User: The target is a DciA family protein from Ottowia thiooxydans.

Target sequence: MQTYRRSTSVSLLQAVEGAPTLSHLSHLASQSAVRLALIRPLMPKLLQAAVQAGALEEGSWCLLVPNSAAAAKLRQMTPSLLEVLQARGHPVEKLRIKIITTTGQPGFRR

Starting antibody Fv, numbered sequentially along each chain: VH: EVQLVESGGGLVQPGRSLRLSCAASGFKISNHFMHWVRQAPGKGLEWVSGINPPVGNTDYADSVKGRFTISRDNAKNSLYLQMNSLRAEDTALYYCAKIHLSGSSKDFFSYYWGQGTLVTVSS VL: DIQMTQSPSSLSASVGDRVTITCRASQSVYYFLNWFQHKPGKAPKLLIYGASRLQSGVPSRFSGSGSGTDFTLTISSLQPEDFATYYCQQDMDLQYLTFGQGTKLEIK

This is the structural model for those sequences.
Amino acid sequence: MQTYRRSTSVSLLQAVEGAPTLSHLSHLASQSAVRLALIRPLMPKLLQAAVQAGALEEGSWCLLVPNSAAAAKLRQMTPSLLEVLQARGHPVEKLRIKIITTTGQPGFRR
Amino acid sequence: EVQLVESGGGLVQPGRSLRLSCAASGFKISNHFMHWVRQAPGKGLEWVSGINPPVGNTDYADSVKGRFTISRDNAKNSLYLQMNSLRAEDTALYYCAKIHLSGSSKDFFSYYWGQGTLVTVSS
Amino acid sequence: DIQMTQSPSSLSASVGDRVTITCRASQSVYYFLNWFQHKPGKAPKLLIYGASRLQSGVPSRFSGSGSGTDFTLTISSLQPEDFATYYCQQDMDLQYLTFGQGTKLEIK
Repeated sequence: MQTYRRSTSVSLLQAVEGAPTLSHLSHLASQSAVRLALIRPLMPKLLQAAVQAGALEEGSWCLLVPNSAAAAKLRQMTPSLLEVLQARGHPVEKLRIKIITTTGQPGFRR
Repeated sequence: EVQLVESGGGLVQPGRSLRLSCAASGFKISNHFMHWVRQAPGKGLEWVSGINPPVGNTDYADSVKGRFTISRDNAKNSLYLQMNSLRAEDTALYYCAKIHLSGSSKDFFSYYWGQGTLVTVSS
Repeated sequence: DIQMTQSPSSLSASVGDRVTITCRASQSVYYFLNWFQHKPGKAPKLLIYGASRLQSGVPSRFSGSGSGTDFTLTISSLQPEDFATYYCQQDMDLQYLTFGQGTKLEIK
């Protein structure tokens, strides 16, 4: 479940009604979630449970994974994933894969 | 050309087992989502099980979970449904189905079906 | 577990009529809703995919609409060959499919 920031009341931000940023971010999150739903079945079961949908901007889409082994598996599958997305009407031109630790930060590698 | 030919249906007593086969031609089954769908007499279509490409993850309808097993043999290009502990409510025409996905053609999405094989479970 | 509920279960209509069949999903399937036509002795035939996209070779009198949980199949001018049972079916993640219970369309 992709959620909004829980520390901020949506009703307070509603006071900036017509602010396209919040509505735009909600739309992008939904489109990212749909894309993940379309390709998750192509992944090994363990990877299905670990992968999360990230940012979608223009034709660039980010997937979030817990470690480099998961990232490597997704990179091997990228052509198949992009083909399915194209066939389901949700094309992606570039797939970016980010590693995220349990602290919620992108993985920092030495 | 794409063809799916089901076989292995028949009359069987409750509690017994039966294995359905689906011979595929015109494509490699390992590259496609494959499914079993059934229709009981006088009832609607019911999804039974699926196996996904390329890793072969499987899923099942709650009504058959634990009793049915979907599998494929890539060398024989065939899909199977092993049906154990059969019940009268498993009586149905069983279809093999393929989901076609292509990123490069105007017809990127379609379903291909076999003719079905009849399974009758009765005493 | 996604359940699909169609309405009506059956209907009768005359040639030339506009027919509407609805489908409700128990949770969002976004646009990933298909409509099938099924005639006795034949394999199911895909009419509409992705909620509103007409499959190649399907007459333009068929159309689909909706997203999320509520979907509609419309036949704008019913023909004698349209006698069949119609099913909505979700395939959002292609790994798990669910059919509605069907709508039997009878031509007067």

Reply: All structures and binding outcomes here come from computed models of the complex, not from measurements.

User: Any binding penalty from VL Y30->I/F32->M/D93->E?

Reply: Yes, a predicted penalty. In the starting design, VL Y30 rests on target V34, VL F32 on target V34, L38, R88 and H90, and VL D93 on target P41. The variant has no reliable placement, so its contacts are unknown. Losing both aromatic rings may be the cost.

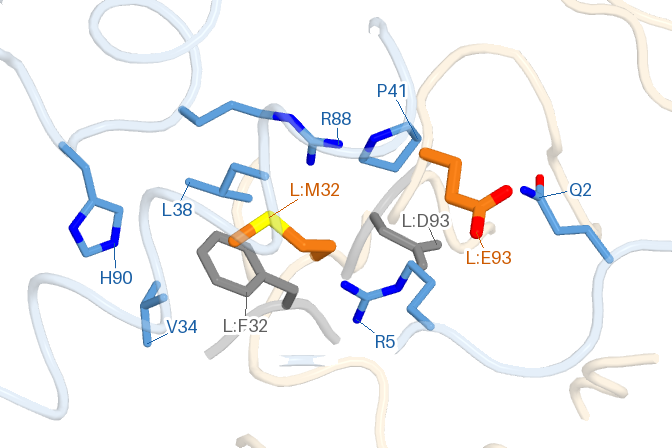
VL F32->M/D93->E, with old side chains gray, new ones orange, and target residues including V34, L38, P41 and R88 blue. Each close-up shows one of several predicted models, with close polar atoms joined by dashes; only those that persist from model to model count as bonds in the text.

User: Estimate whether VH G103->L improves, impairs, or maintains binding.

Reply: It likely impairs it. VH G103 only grazes target E83 and Q86, and with leucine the model cannot settle on a complex. A bulky, branched side chain may crowd this spot or strain the loop.

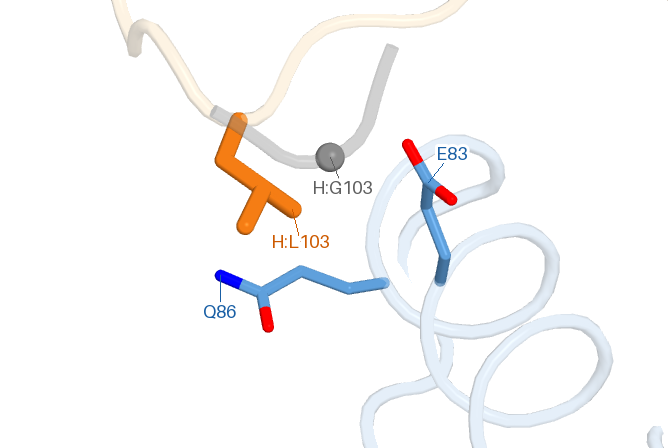
VH G103->L with target E83 and Q86.

User: Does VH G103->A/F108->S with VL D93->Y bind less or more avidly than the running best?

Reply: About equally, by prediction. VH A103 meets target Q86, and VL Y93 reaches target A37 as well as P41, but VH S108 gives up most of the phenylalanine's contact with target A87. Gains and losses may cancel, and the starting design stays.

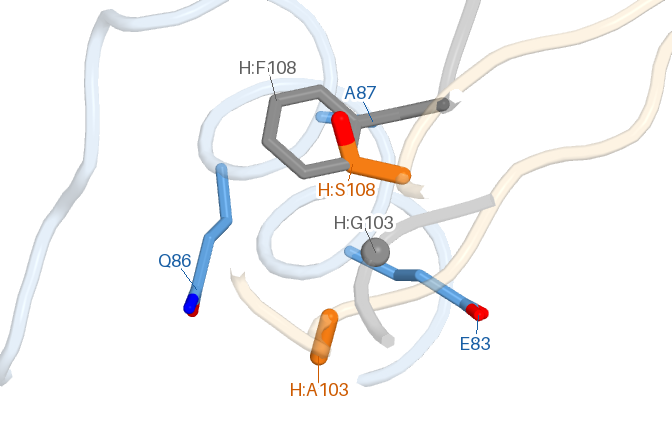
VH G103->A/F108->S with target E83, Q86 and A87.

User: Quick check on VH S102->R with VL Y30->R/L94->M: gain, loss, or wash?

Reply: A predicted loss, with no dependable binding geometry. Originally VH S102 skims target E83 and A87, VL Y30 covers target V34, and VL L94 lies against target R88. Arginine seems a poor partner for a nonpolar valine, though no substitution is tested alone.

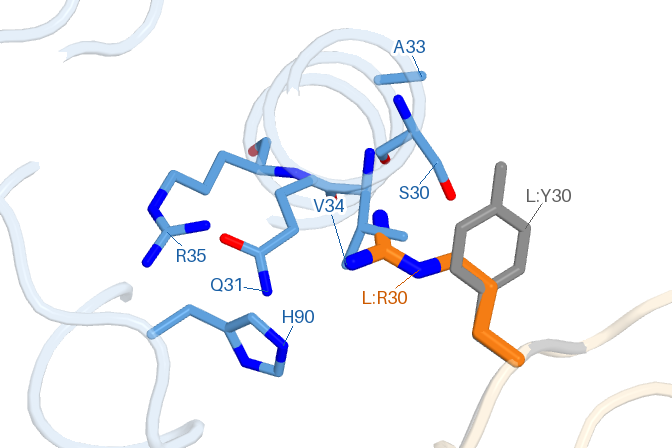
VL Y30->R laid onto the earlier design's pose, with target residues including A33, V34 and R35.

User: What happens to binding with VH V55->D/F108->I and VL Y31->Q/D91->Y?

Reply: It likely drops sharply, and the placement becomes uncertain. Tyrosine cannot reproduce the salt bridge from VL D91 to target R88, and VH D55 brings charge where valine met target P44. Either could outweigh changing VH F108, against target A87, or VL Y31, which just brushes target H90.

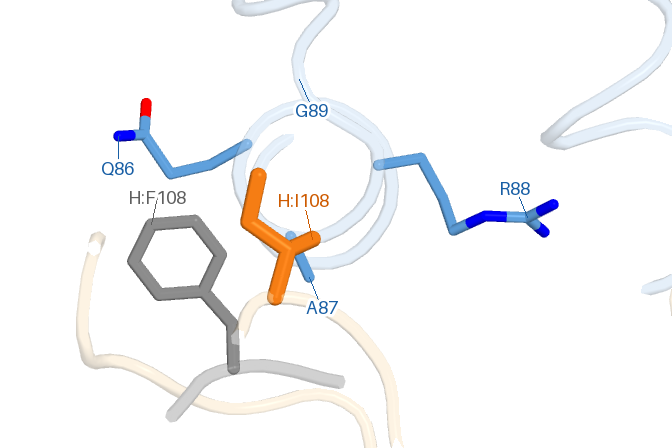
VH F108->I laid onto the earlier design's pose, with target Q86, A87, R88 and G89.

User: Is there a penalty for VH S104->Y?

Reply: None is predicted, and no bonus either. The serine has no lasting contact, while the tyrosine leans on target E83. A ring beside a charged, probably exposed side chain may add little.

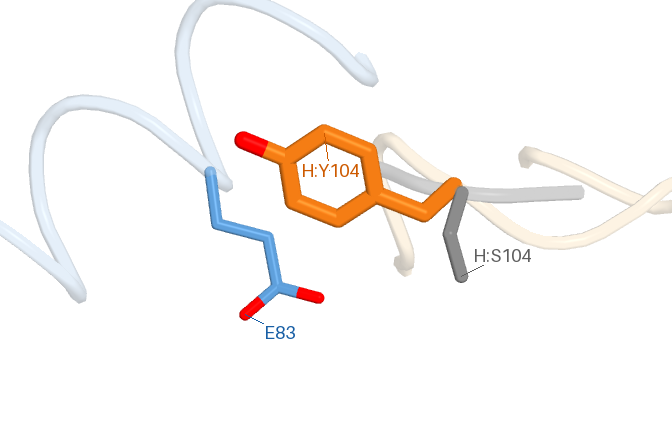
VH S104->Y with target E83.

User: Does VH V55->I improve, impair, or maintain binding?

Reply: It likely maintains it. Isoleucine keeps the valine's contact with target P44 and adds M43. Nearby, VH N57 gains a hydrogen bond to the backbone of target P41 but leaves target K45. The starting design remains the running best.

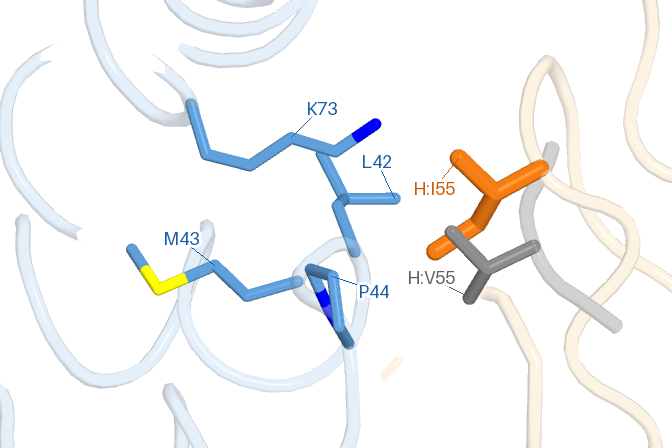
VH V55->I with target L42, M43, P44 and K73.

User: Is VH V55->I/F108->G/F109->P less or more avid than the running best?

Reply: More avid in the prediction, so it becomes the running best. The contacts do not explain why. VH I55 still sits on target P44, but VH positions 108 and 109 let go of target A87 and R88. VH N52 also loses its hydrogen bond to the target P41 backbone, and VH N57 leaves target K45. Since isoleucine alone is neutral, glycine and proline may help by reshaping CDR-H3.

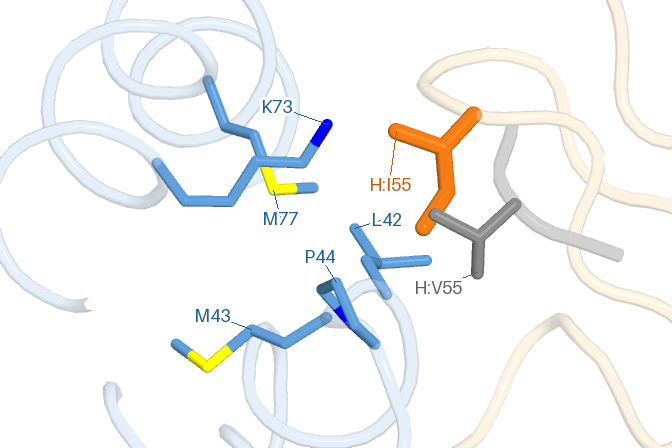
VH V55->I with target L42, M43, P44, K73 and M77.

User: VH F33->Y: gain, loss, or wash?

Reply: A predicted wash, so phenylalanine stays. It rests against target L42, whereas tyrosine only grazes L42 and V84, and VL Y30 picks up target A37. The added hydroxyl appears to find no partner on this nonpolar patch.

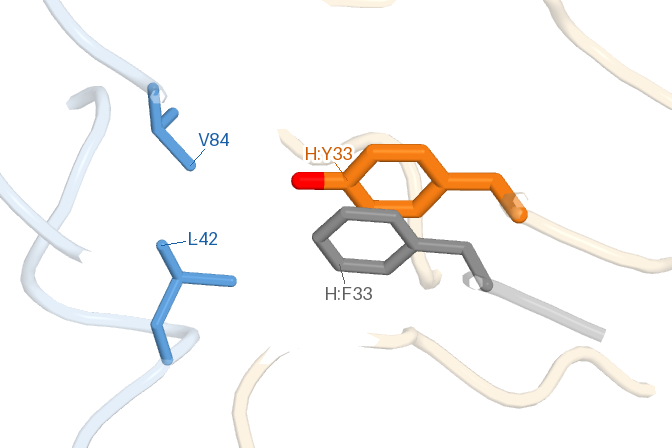
VH F33->Y with target L42 and V84.

User: What happens to binding in the VL F32->P variant?

Reply: It likely falls steeply, and no credible complex emerges. The phenylalanine spans target V34, L38, R88 and H90. Proline lacks that reach and restricts the backbone, so it probably both empties the site and distorts CDR-L1.

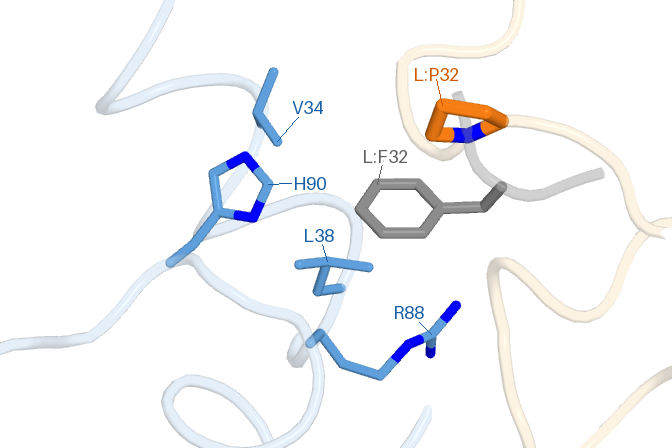
VL F32->P laid onto the earlier design's pose, with target V34, L38, R88 and H90.

User: Any penalty from VH N52->I?

Reply: None; it is a predicted bonus, and the new running best. The asparagine by now hardly reaches target L42, while isoleucine nestles against both P41 and L42. VL M92 also gains contact with target A37. A hydrophobic side chain plausibly suits proline and leucine better than an amide that has lost its hydrogen bond to the target.

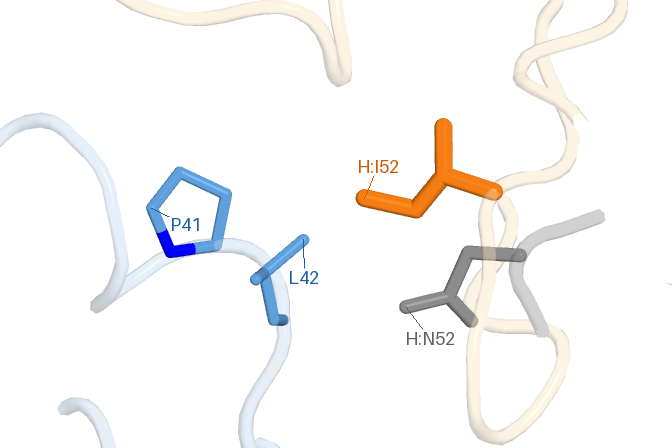
VH N52->I with target P41 and L42.

User: Estimate the effect of VL S28->Y/Y31->L/D91->M.

Reply: It likely impairs binding severely, leaving the docking unresolved. VL S28 and Y31 have no stable target contact in the running best, whereas VL D91 holds target R88 through a salt bridge and a backbone hydrogen bond. Removing that charge is the leading suspect.

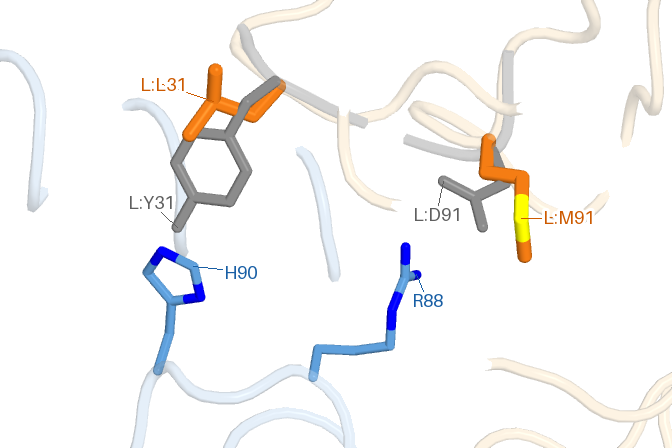
VL Y31->L/D91->M laid onto the earlier design's pose, with target R88 and H90.

User: Does VH S104->N with VL Y31->N/F32->Y/Y96->L bind less or more avidly?

Reply: More avidly, as modelled, and all four substitutions carry forward. VL Y32 gives up target V34 but keeps L38 and R88, and forms hydrogen bonds to H90 and the R88 backbone. VH position 104 loses a faint touch on target A87, and VL positions 31 and 96 make no lasting contact before or after. The tyrosine's polar contacts are the likeliest explanation, though no variant isolates it.

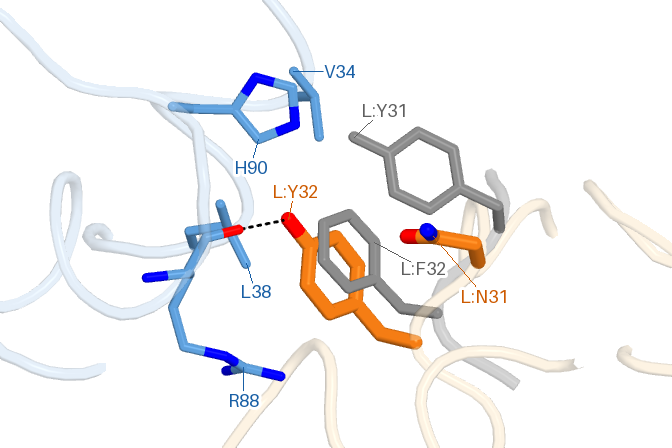
VL Y31->N/F32->Y with target V34, L38, R88 and H90.

User: Gain, loss, or wash for VH D59->G with VL Y32->L/D91->A?

Reply: A large predicted loss. VH G59 drops the aspartate's salt bridge to target K45. VL L32 retains only target L38, losing the tyrosine's hold on R88 and H90. VL A91 keeps the backbone hydrogen bond to target R88 but not the salt bridge. VH P54 and L101 also slip off target S80 and V84, respectively. VL L94 gains contact with target R88, apparently too little to replace the lost polar interactions.

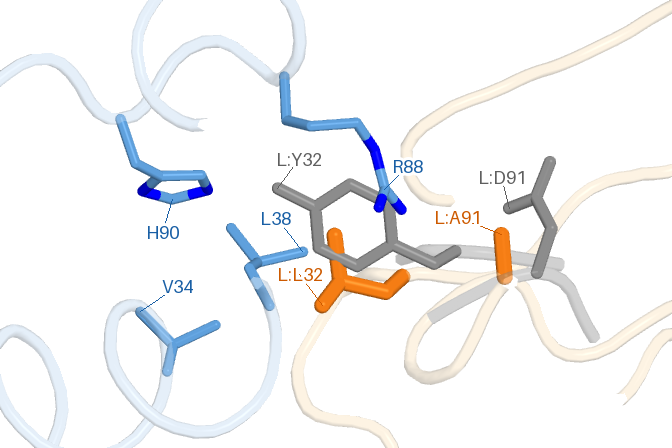
VL Y32->L/D91->A with target V34, L38, R88 and H90.

User: What happens with VH P54->V/T58->A and VL Y30->F/L94->N?

Reply: Binding likely goes far down, with no trustworthy placement. In the running best, VH P54 lies against target M77 and S80, and VL Y30 against target V34. VH T58 and VL L94 merely brush target K45 and R88, respectively. Losing proline may loosen CDR-H2, but the cause is unresolved.

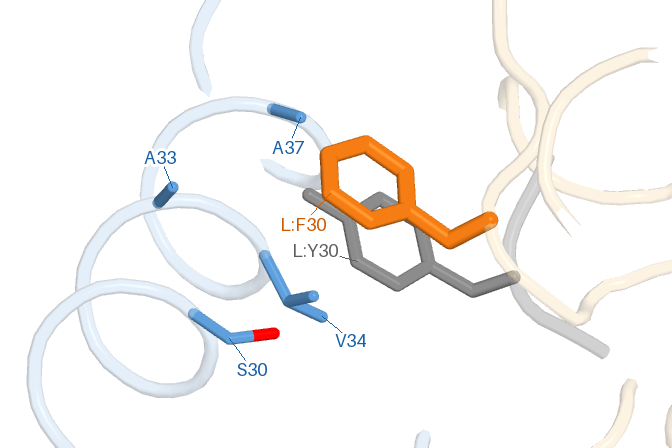
VL Y30->F with target S30, A33, V34 and A37.

User: Any penalty from VH N57->W with VL M92->W/L94->E?

Reply: Yes, a heavy predicted one, and the new contacts cannot be read reliably. VH N57 hydrogen-bonds to the backbone of target P41 and M43, VL M92 fits against target A37, and VL L94 skims target R88. The tryptophans may be too bulky, and glutamate near the arginine evidently does not compensate.

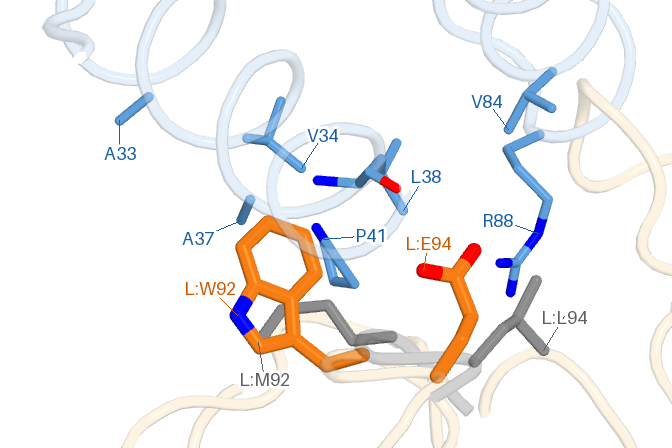
VL M92->W/L94->E laid onto the earlier design's pose, with target residues including A37, P41 and R88.

User: Do VH F33->V/N57->M/G103->Q and VL M92->W together improve, impair, or maintain binding?

Reply: They likely impair it greatly, and the complex is again poorly defined. Valine shrinks the VH F33 side chain that covers target L42, and methionine cannot make the amide hydrogen bonds of VH N57. Glutamine adds bulk where VH G103 grazes target Q86 and A87, as does VL W92 by target A37. The blame cannot be divided.

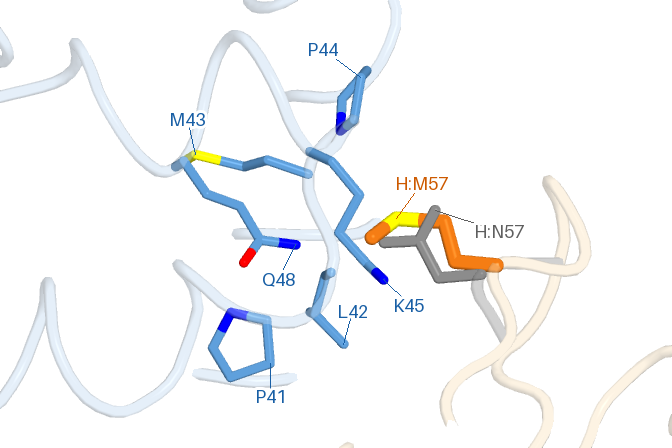
VH N57->M laid onto the earlier design's pose, with target residues including P41, M43 and K45.

User: Which design is best overall, and what does this target want?

Reply: The best carries VH N52->I/V55->I/S104->N/F108->G/F109->P and VL Y31->N/F32->Y/Y96->L. It is predicted to bind far better than the start, with a confidently modelled interface.

Final sequence: VH: EVQLVESGGGLVQPGRSLRLSCAASGFKISNHFMHWVRQAPGKGLEWVSGIIPPIGNTDYADSVKGRFTISRDNAKNSLYLQMNSLRAEDTALYYCAKIHLSGNSKDGPSYYWGQGTLVTVSS VL: DIQMTQSPSSLSASVGDRVTITCRASQSVYNYLNWFQHKPGKAPKLLIYGASRLQSGVPSRFSGSGSGTDFTLTISSLQPEDFATYYCQQDMDLQLLTFGQGTKLEIK

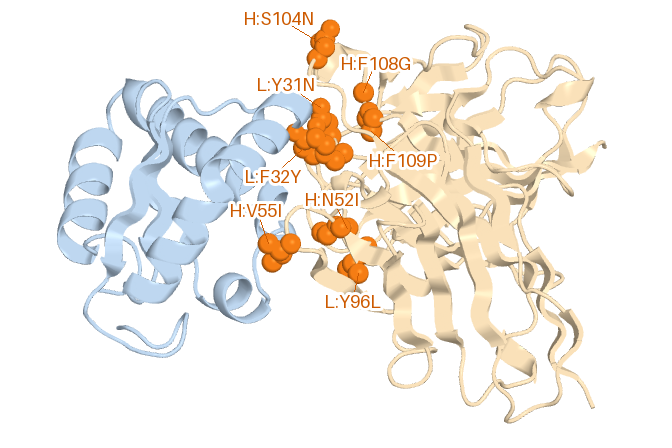
The final complex, with the target pale blue, the binder pale orange, and side chains that differ from the start as orange spheres.

The predictions favor holding target R88 with an acid at VL 91 and an aromatic ring at VL 32, probably best as tyrosine, which also hydrogen-bonds to target H90. Along target P41 to P44, they favor hydrophobic side chains at VH F33, I52 and I55, with the VH N57 amide bonding to the backbone and VH D59 pairing with target K45. Further support comes from VH P54 on target M77 and S80, VH L101 on target V84, A87 and R88, and VL Y30, M92 and D93 on target V34, A37 and P41, respectively.

The predictions argue against proline at VL 32 and leucine at VH 103. With less certainty, because those substitutions come in groups, they also disfavor removing the VL D91 charge, replacing VH N57 or VL Y30, and placing tryptophan at VL 92.